# Notebook: a nanobody on the exposed leucine loop of a fungal protein disulfide-isomerase

A leucine sits out on a loop of this target, an oily side chain where a binder can reach it. The target is protein disulfide-isomerase from Aspergillaceae, possibly a single domain of it; enzymes of this family help other proteins form and rearrange disulfide bonds. The binder is a nanobody, and residues are numbered sequentially along each chain as shown.

Target sequence: MLAPKFEAAAAELKNDKIPLVKVDCTREGRLCDDFDIRAYPTLKVFRGLESHEPYDGSQQTESIISYMIDESISTGAGALYYQSYD

Starting nanobody: QVQLQESGGGLVQAGGSLRLSCAASGSNIRVLIMGWYRQAPGKEREFVATILENGGTEYADSVKGRFTISRDNAKNTVYLQMNSLKPEDTAVYYCAVLAVDLDDDPYLSLYWGQGTQVTVSS

This is the structural model for those sequences.
């Protein structure tokens, strides 16, 4: 549900070089611990190893795009998405 | 995979300067965040500085005004210019890199360098 909307936002923002990336906590356990990721789906905004917060806006593609454009312009932020696949 | 090559550590007198470097290499990668941590014997790892792909920076309070982080995106290399060094800056300094592999799905991975010793004598 969130995954297709995140992927659409990532595709739209690719030319703006705003990083919308995924993480696999089964392979990146330390990274996920550091980013306080304990569940899926999780969407977080990050600005560094020590600077991250939950995305708390609407989980619609256009809202994710608008939020990340604003955050990237002001802070250089990226977004990180965790979805477990089997 | 990303490989990190750290350099620039050593012994310096208090008040002196050192410049650390860390080069990230790998095929078809995008390096998003580069940074430095340090760990003195018997202490926990301590954040020092990070720099984003767009040049945005963050520093630990203990180093603000003395250390400057920079990066060369063409070389995927991060630098830490350490000025006005104090004995309490003595530690092993570790490069940290967040990067994505562009070949498949862009999954974020965290990489650490092997560490380089910085020793500041009185």
């Amino acid at each position: 549900m969130l995954a297709p909307k995140f992927e659409a936002a990532a595709a739209e923002l690719k030319n703006d070089k705003i990083p919308l990336v995924k993480v696999d906590c089964t392979r990146e356990g330390r990274l996920c611990d550091d980013f306080d990721i304990r569940a899926y789906p999780t969407l977080k905004v990050f600005r560094g190893l020590e600077s991250h917060e939950p995305y708390d806006g609407s989980q619609q593609t256009e809202s994710i795009i608008s939020y990340m454009i604003d955050e990237s312009i002001s802070t250089g932020a990226g977004a990180l998405y965790y979805q477990s696949y089997d | 995979q990303v490989q990190l090559q750290e350099s620039g550590g050593g012994l310096v007198q208090a008040g002196g300067s050192l410049r650390l470097s860390c080069a990230a290499s790998g095929s078809n990668i995008r390096v998003l965040i580069m940074g430095w941590y340090r760990q003195a014997p018997g202490k926990e790892r301590e954040f020092v500085a990070t720099i984003l792909e767009n040049g945005g920076t963050e520093y630990a309070d203990s180093v603000k005004g003395r250390f400057t982080i920079s990066r060369d995106n063409a070389k995927n290399t991060v630098y830490l210019q350490m000025n006005s060094l104090k004995p309490e800056d003595t530690a092993v300094y570790y490069c940290a890199v967040l990067a994505v592999d562009l070949d498949d799905d862009p999954y974020l991975s965290l990489y650490w360098g092997q560490g380089t010793q910085v020793t500041v004598s009185s």

The leucine is target Leu49. In the starting model, binder Tyr37 (framework), Thr50 (CDR2) and Leu98 (CDR3) all rested against it. Elsewhere, CDR3 ran beside target Val21, Lys22, Val23 and Asp24, with binder Ser109 hydrogen-bonded to Glu28 and Leu110 against Leu31. Binder Arg30 (CDR1) hydrogen-bonded to the backbone of Lys17.

No effect on binding described here was measured at the bench: each rests on a computed judgement of the interface, and the structures are models too. "The parent" means the best design so far.

## A96I, Y107E and S109A

This mutant, with three CDR3 substitutions, was predicted to impair binding severely, so the parent stayed. Ile96 settled against target Leu49, which Ala96 had only grazed. Tyr107 had lain against Lys22, Val23 and Asp24; Glu107 paired with Arg27 but also brought its negative charge close to Asp24, a likely source of repulsion. Ala109 lost the hydrogen bond to Glu28, and Pro106 lost its backbone bond with Lys22.

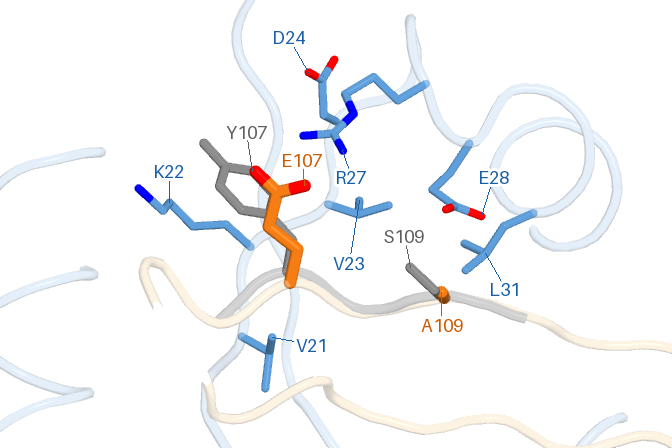
Close-up of Y107E and S109A beside target Lys22, Asp24, Arg27 and Glu28, with the old side chains gray, the new ones orange and the target's residues blue. Dashes in these pictures mark polar contacts in a single prediction; the text goes by what most predictions agree on, which may be fewer bonds.

## G56N and L110R

Pairing a CDR2 with a CDR3 substitution was predicted to impair binding, and the parent was kept. Gly56 had no steady partner; Asn56 hydrogen-bonded to the backbones of target Arg47 and Gly76. Arg110 exchanged leucine's contact with Leu31 for a salt bridge with Glu28. The whole pose moved, however: binder Arg30 left the Lys17 backbone for the like-charged Lys14, and Leu32 came away from Pro19. Those losses may have outweighed the new polar contacts.

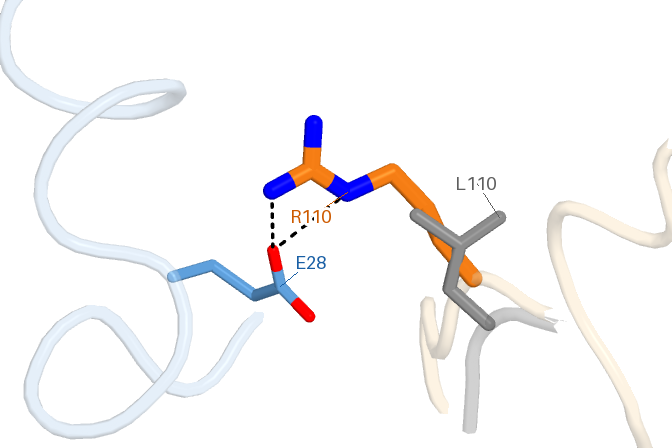
Close-up of L110R near target Glu28, with the old binder laid onto the new pose.

## P106A, Y107F and S109V

With these CDR3 substitutions, the mutant was predicted to bind far less well than the parent, which remained in place. The model gave no dependable placement, so the new contacts cannot be read. In the parent, Pro106 shared a backbone hydrogen bond with target Lys22, Tyr107 covered Lys22, Val23 and Asp24, and Ser109 bonded to Glu28. Valine's side chain cannot hydrogen-bond, which may have contributed.

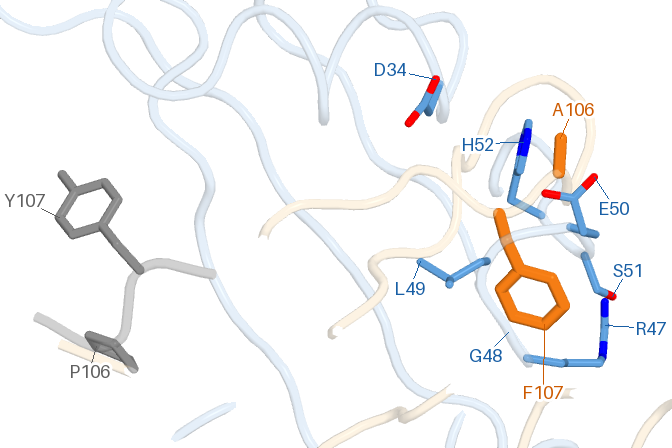
Close-up of P106A and Y107F, the mutant laid onto the parent's pose, with target Asp34 and the stretch from Arg47 to His52 drawn.

## I33W and L98W

Two tryptophans, one in CDR1 and one in CDR3, were predicted to impair binding by a large margin; neither was carried forward. Trp33 kept the contact with target Phe46 and exchanged Gly48 for Leu49, while Trp98 still touched Leu31 and Leu49. Yet the pose shifted, and binder Tyr37 lost Leu49 while Leu108 lost Leu31. New contacts from Leu32 to Val21 and from Leu108 to Val23 did not compensate. Two such bulky side chains were perhaps hard to accommodate.

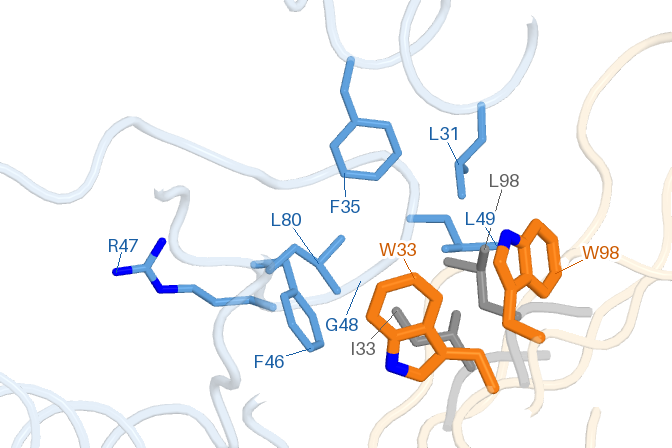
Close-up of I33W and L98W near target Leu31, Phe46, Gly48 and Leu49.

## I33L, N54R and L110F

This combination was predicted to impair binding greatly, leaving the parent unchanged. The contacts do not explain why. Leu33 (CDR1) held target Phe46 and Gly48 and added Leu49; Arg54 (CDR2) hydrogen-bonded to Ser72, where Asn54 had only brushed Thr75 and Gly76; Phe110 (CDR3) kept Leu31 and added Leu49. Binder Leu32, Leu52 and Glu58 gained neighbours as well. A longer list of contacts was evidently no guarantee of a better prediction.

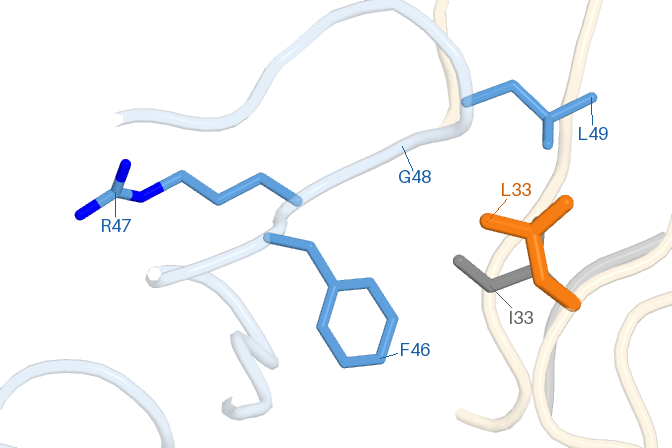
Close-up of I33L near target Phe46, Arg47, Gly48 and Leu49.

## L108E and S109G

For these neighbouring CDR3 substitutions, binding was predicted to be much weaker, and the parent stood. Leu108 had been lodged against target Val21 and Leu31 while sharing a backbone hydrogen bond with Lys22; Ser109 had bonded to Glu28. The mutant's pose was too uncertain to show what replaced them. A charged glutamate in a nonpolar spot is a plausible cause, though glycine's loss of the serine hydroxyl came with it.

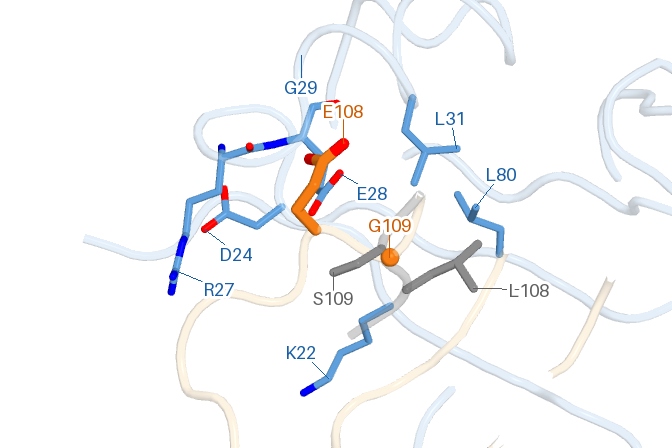
Close-up of L108E and S109G, the mutant laid onto the parent's pose, near target Lys22, Glu28 and Leu31.

## E58I, L98P and Y107R

The mutant was predicted to impair binding heavily, and none of its substitutions was kept. In the parent, Glu58 (CDR2) lightly touched target Glu50 and Ser51, Leu98 (CDR3) rested on Leu31 and Leu49, and Tyr107 (CDR3) covered Lys22, Val23 and Asp24. No trustworthy arrangement emerged for the replacements, so the contacts offer no explanation and no single change can be blamed.

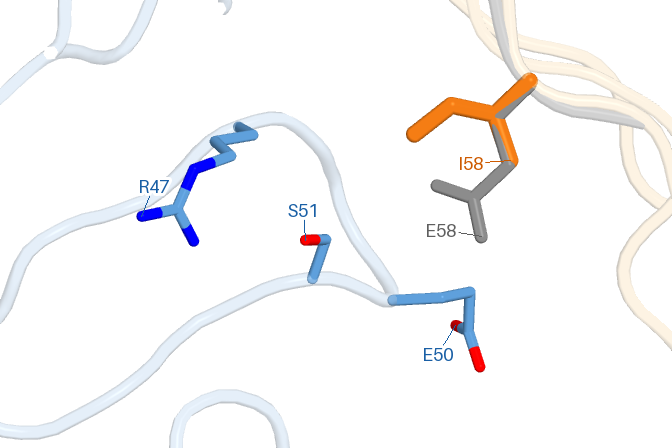
Close-up of E58I, the mutant laid onto the parent's pose, near target Arg47, Glu50 and Ser51.

## A96V, L98H and L110R

These three CDR3 substitutions together were predicted to improve binding, and the mutant became the new parent. Val96 settled against target Leu49, His98 kept Leu49 but left Leu31, and Arg110 stayed on Leu31 while forming a salt bridge with Asp34. That pairing of opposite charges may have helped. Binder Leu32 also reached Val21, Phe47 reached Leu49 and Thr50 reached Gly48, at the cost of the Asp105 salt bridge with Lys22 and Leu108's contact with Leu31. The shares of the three changes cannot be separated.

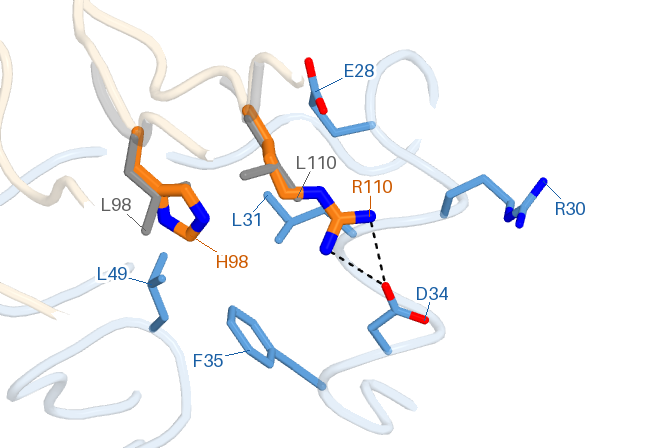
Close-up of L98H and L110R near target Leu31, Asp34 and Leu49.

## T50F, P106W and R110F

Against the new parent, this aromatic trio was predicted to impair binding drastically and was dropped. Thr50 (CDR2) had hydrogen-bonded to the backbone of target Leu49, Pro106 (CDR3) had barely met Val21 and Lys22, and Arg110 (CDR3) had paired with Asp34. The mutant's placement was unreliable. Phenylalanine can supply neither a side-chain hydrogen bond nor a charge, so the lost polar contacts may have mattered.

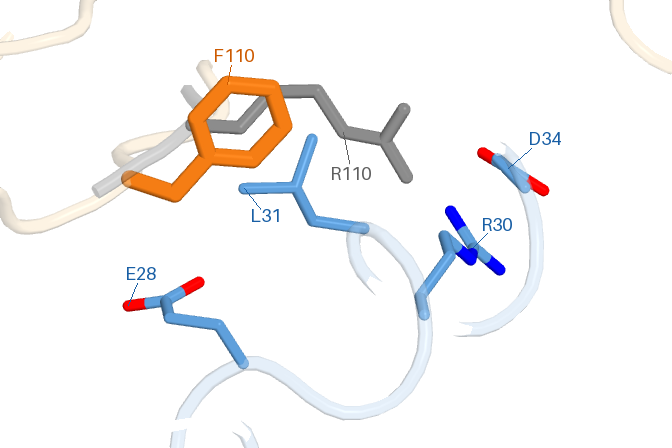
Close-up of R110F near target Glu28, Arg30, Leu31 and Asp34.

## Y107F and R110M

Predicted binding was impaired by this CDR3 pair, though less drastically, and the parent held. Phe107 still covered target Lys22, Val23 and Asp24 but lost tyrosine's hydrogen bond to Tyr85. Met110 touched Arg30 and Leu31, and its backbone bonded to Glu28, but the salt bridge with Asp34 was gone. The missing hydroxyl and charge are a likely explanation, with the two losses inseparable.

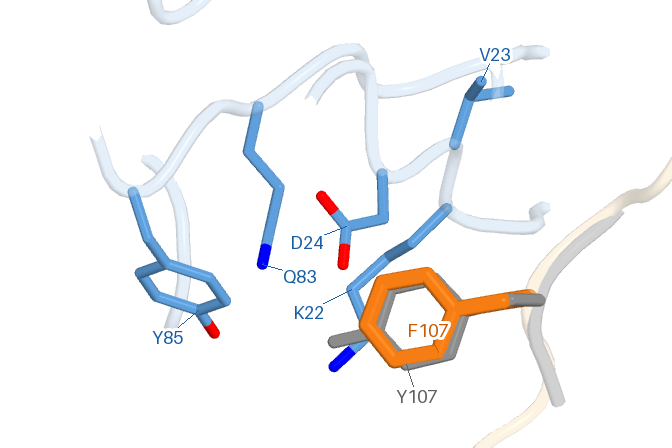
Close-up of Y107F near target Lys22, Val23, Asp24, Gln83 and Tyr85.

## I33V, G35P and Y107M

This mutant, too, was predicted to impair binding, and the parent went forward unchanged. Ile33 (CDR1) had rested on target Phe46, Gly48 and Leu49; Val33 held none of them steadily. Pro35 (CDR1) lost glycine's faint contact with Leu49. Met107 (CDR3) kept Lys22, Val23 and Asp24 but, lacking a hydroxyl, not the bond to Tyr85. Binder Tyr37 also let go of Glu50, and Leu32 of Val21. A regained salt bridge between Asp105 and Lys22 was probably too little to offset this.

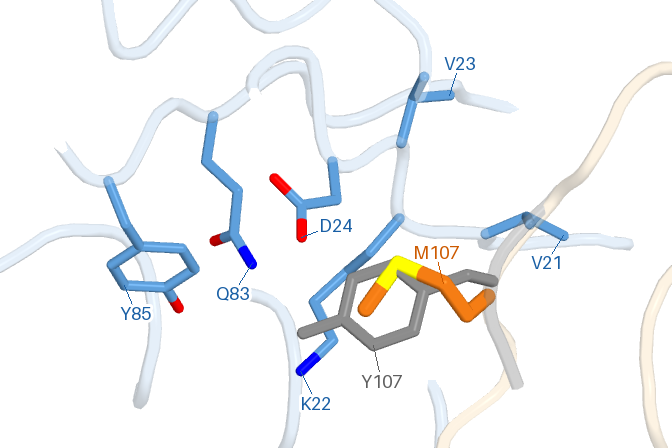
Close-up of Y107M near target Val21, Lys22, Val23, Asp24, Gln83 and Tyr85.

## I33T, L52F and S109A

Substitutions in all three CDRs were predicted to impair binding strongly, and the parent kept its place. Ile33 had touched target Phe46, Gly48 and Leu49, Leu52 had lain on Arg47 and Gly76, and Ser109 had bonded to Glu28. The mutant's pose could not be trusted. Alanine cannot replace serine's side-chain hydrogen bond, which may be part of the cause.

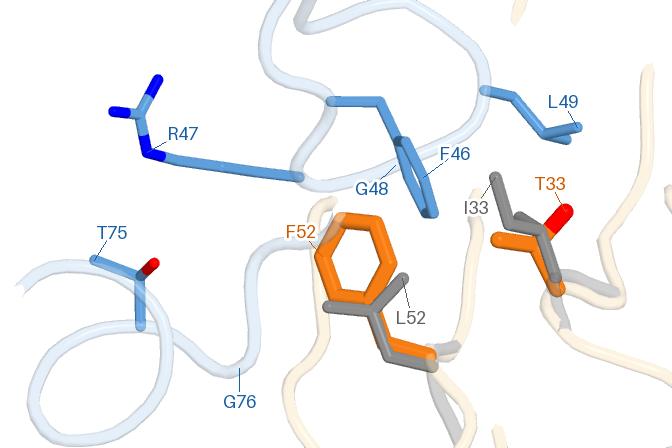
Close-up of I33T and L52F, the mutant laid onto the parent's pose, near target Phe46, Arg47, Gly48, Leu49, Thr75 and Gly76.

## G56N and P106Q

This CDR2 and CDR3 pair was predicted to improve binding, and both substitutions passed into the new parent. Gly56 had lacked a steady contact, whereas Asn56 hydrogen-bonded to the backbone of target Thr75. Pro106 had made only slight contact with Val21 and Lys22; Gln106 shared a backbone hydrogen bond with Lys22. The added polar contacts may account for the gain, but neither change was tested alone.

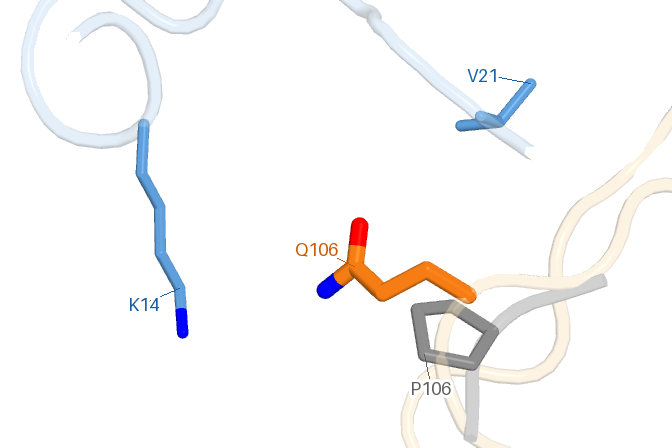
Close-up of P106Q near target Lys14 and Val21.

## L52V and L102E

The pair was predicted to leave binding about where it was, so the parent was retained. Val52 (CDR2) made only light contact with target Arg47, Gly48, Thr75 and Gly76, where Leu52 had rested firmly on Arg47 and Gly76. Residue 102 (CDR3) had no steady target contact as leucine or as glutamate, which may be why its new charge made little difference.

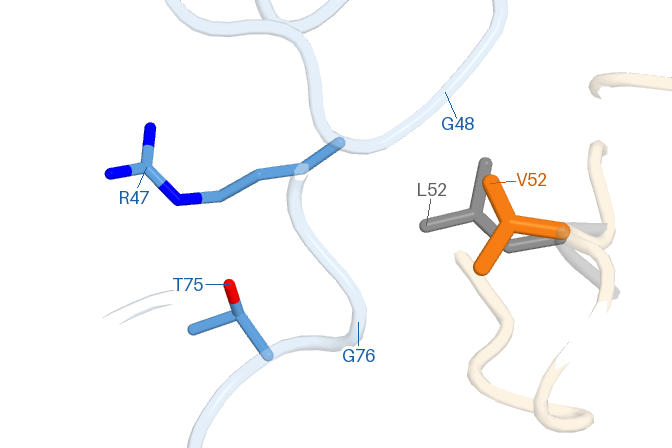
Close-up of L52V near target Arg47, Gly48, Thr75 and Gly76.

## L52I, E58D and Q106P

Together, these substitutions were predicted to impair binding severely, and the parent survived. Ile52 (CDR2) kept target Gly76 but lost Arg47; Asp58 (CDR2), one carbon shorter than glutamate, lost a slight contact with Ser51; Pro106 (CDR3) gave up glutamine's backbone hydrogen bond with Lys22. These visible losses look modest beside so large a predicted drop, which they do not fully explain.

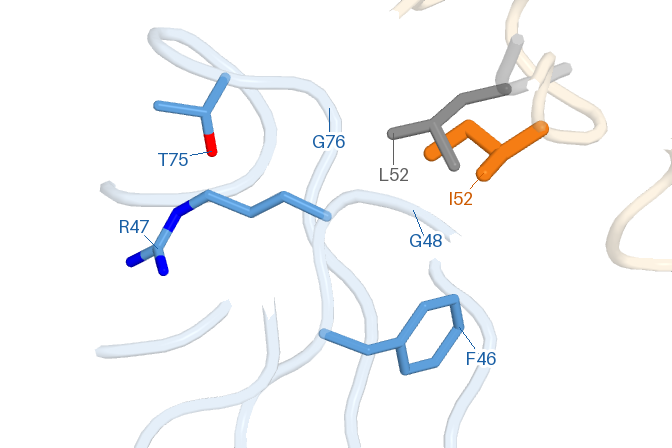
Close-up of L52I near target Phe46, Arg47, Gly48, Thr75 and Gly76.

## I33A, L52V and N54A

Trimming three side chains in CDR1 and CDR2 was predicted to improve binding, and this mutant became the parent. Ala33 gave up target Phe46 but held Gly48 and Leu49. Val52 let go of Arg47 and kept Gly76, while Ala54 retained only a faint touch on Gly76. Binder Phe47 lost Leu49, but Tyr37 gained a hydrogen bond to Leu49's backbone, possibly part of the benefit. The three contributions remain unresolved.

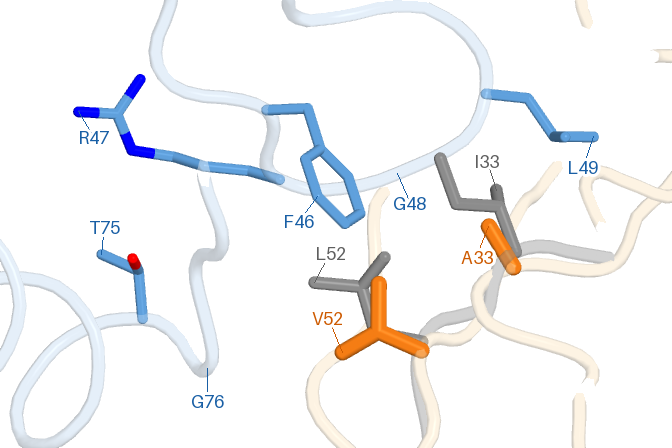
Close-up of I33A and L52V near target Phe46, Arg47, Gly48, Leu49, Thr75 and Gly76.

## R30Q, N56D and S109A

This mutant was predicted to impair binding, and the parent was not replaced. Gln30 (CDR1) lost arginine's hydrogen bond to the backbone of target Lys17, and Ala109 (CDR3) lost serine's bond to Glu28. Asp56 (CDR2) stayed on Thr75 and added Gly76, including a bond to its backbone. Even with further gains at Tyr107 and Arg110, the two lost hydrogen bonds probably weighed more.

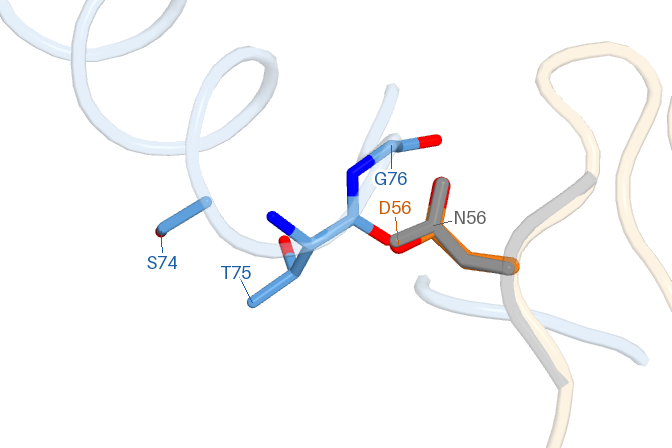
Close-up of N56D near target Ser74, Thr75 and Gly76.

## R30Y, E58W and Y107L

A steep loss of binding was predicted for this combination, and the parent stayed. Tyr30 (CDR1) moved to target Pro19, abandoning the Lys17 backbone. Trp58 (CDR2) covered Arg47, Gly48 and Thr75 in place of glutamate's hydrogen bond to Ser51. Leu107 (CDR3) kept Lys22 and Asp24 but lost Val23, Tyr85 and the hydrogen bonds to Gln83 and Tyr85; leucine has no hydroxyl to sustain them, a probable contributor. Binder Asp104 also lost its salt bridge with Arg27.

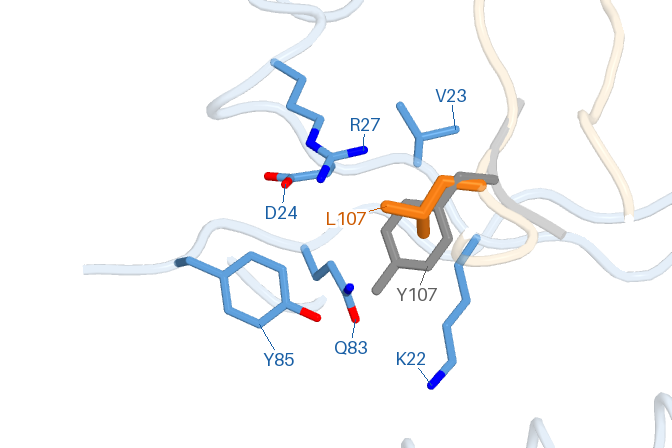
Close-up of Y107L near target Lys22, Val23, Asp24, Arg27, Gln83 and Tyr85.

## L32Y and Q106H

The last pair, in CDR1 and CDR3, was predicted to impair binding, and the parent was kept. Tyr32 touched the same target residues as Leu32: Pro19, Val21 and Phe46. His106, like Gln106 in this parent, only skimmed Val21 and Lys22. Binder Val100 lost Val21, but that alone hardly explains the result.

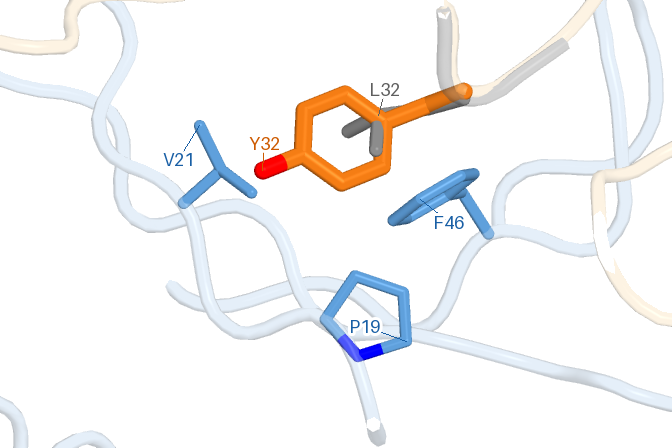
Close-up of L32Y near target Pro19, Val21 and Phe46.

## The design left standing

The overall best was the I33A, L52V and N54A mutant, which also carried G56N, A96V, L98H, P106Q and L110R. Its binding was predicted to be far better than the starting design's.

Final nanobody: QVQLQESGGGLVQAGGSLRLSCAASGSNIRVLAMGWYRQAPGKEREFVATIVEAGNTEYADSVKGRFTISRDNAKNTVYLQMNSLKPEDTAVYYCVVHAVDLDDDQYLSRYWGQGTQVTVSS

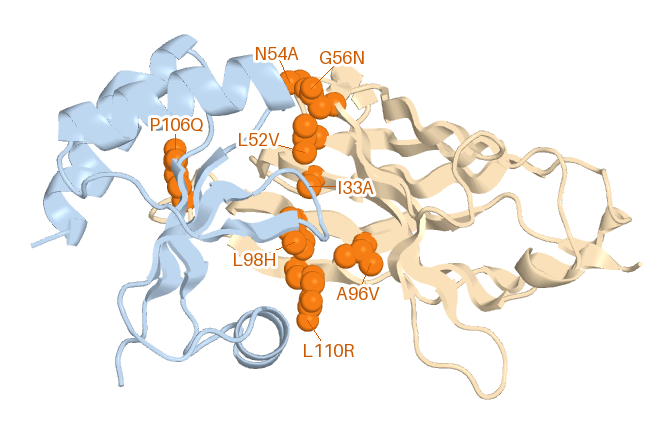
The whole final complex, with the target pale blue, the binder pale orange and the side chains that differ from the start shown as orange spheres.

## What this target wants from a binder

The predictions favor a CDR3 that combines an aromatic hydroxyl, nonpolar contacts and well-placed charge. Tyr107 is the clearest case: glutamate, phenylalanine, arginine, methionine and leucine all appeared in weaker mutants, and only tyrosine offers both a ring over Lys22, Val23 and Asp24 and hydrogen bonds to Gln83 and Tyr85. Ser109 suits Glu28; alanine, valine and glycine never appeared in an improved design. Leu108 belongs among nonpolar Val21 and Val23, where glutamate looked unsuitable. Other changes accompanied each of these tests, so the lessons remain provisional.

At position 110, a positive charge near Asp34 is favored, but only in the right pose: arginine also appeared in a weaker mutant, where it paired with Glu28. Around Leu49, valine at 96 and histidine at 98 are favored, while isoleucine at 96 and tryptophan or proline at 98 belonged to losing combinations.

In CDR1, the predictions favor keeping Arg30 for the Lys17 backbone and Leu32 for Pro19, Val21 and Phe46. Alanine at 33 did well among its companions, while larger side chains there did not bring gains. In CDR2, they favor Thr50 by Leu49, valine at 52 by Gly76, asparagine at 56 by Thr75 and glutamate at 58 by Ser51. Glutamine at 106 came with a gain, though its backbone bond to Lys22 did not persist in the final model.

What to avoid, on this evidence, is added bulk for its own sake, acid beside Asp24, and the loss of hydroxyls or charges that already have partners. New contacts are worth little if the pose shifts or established ones are lost.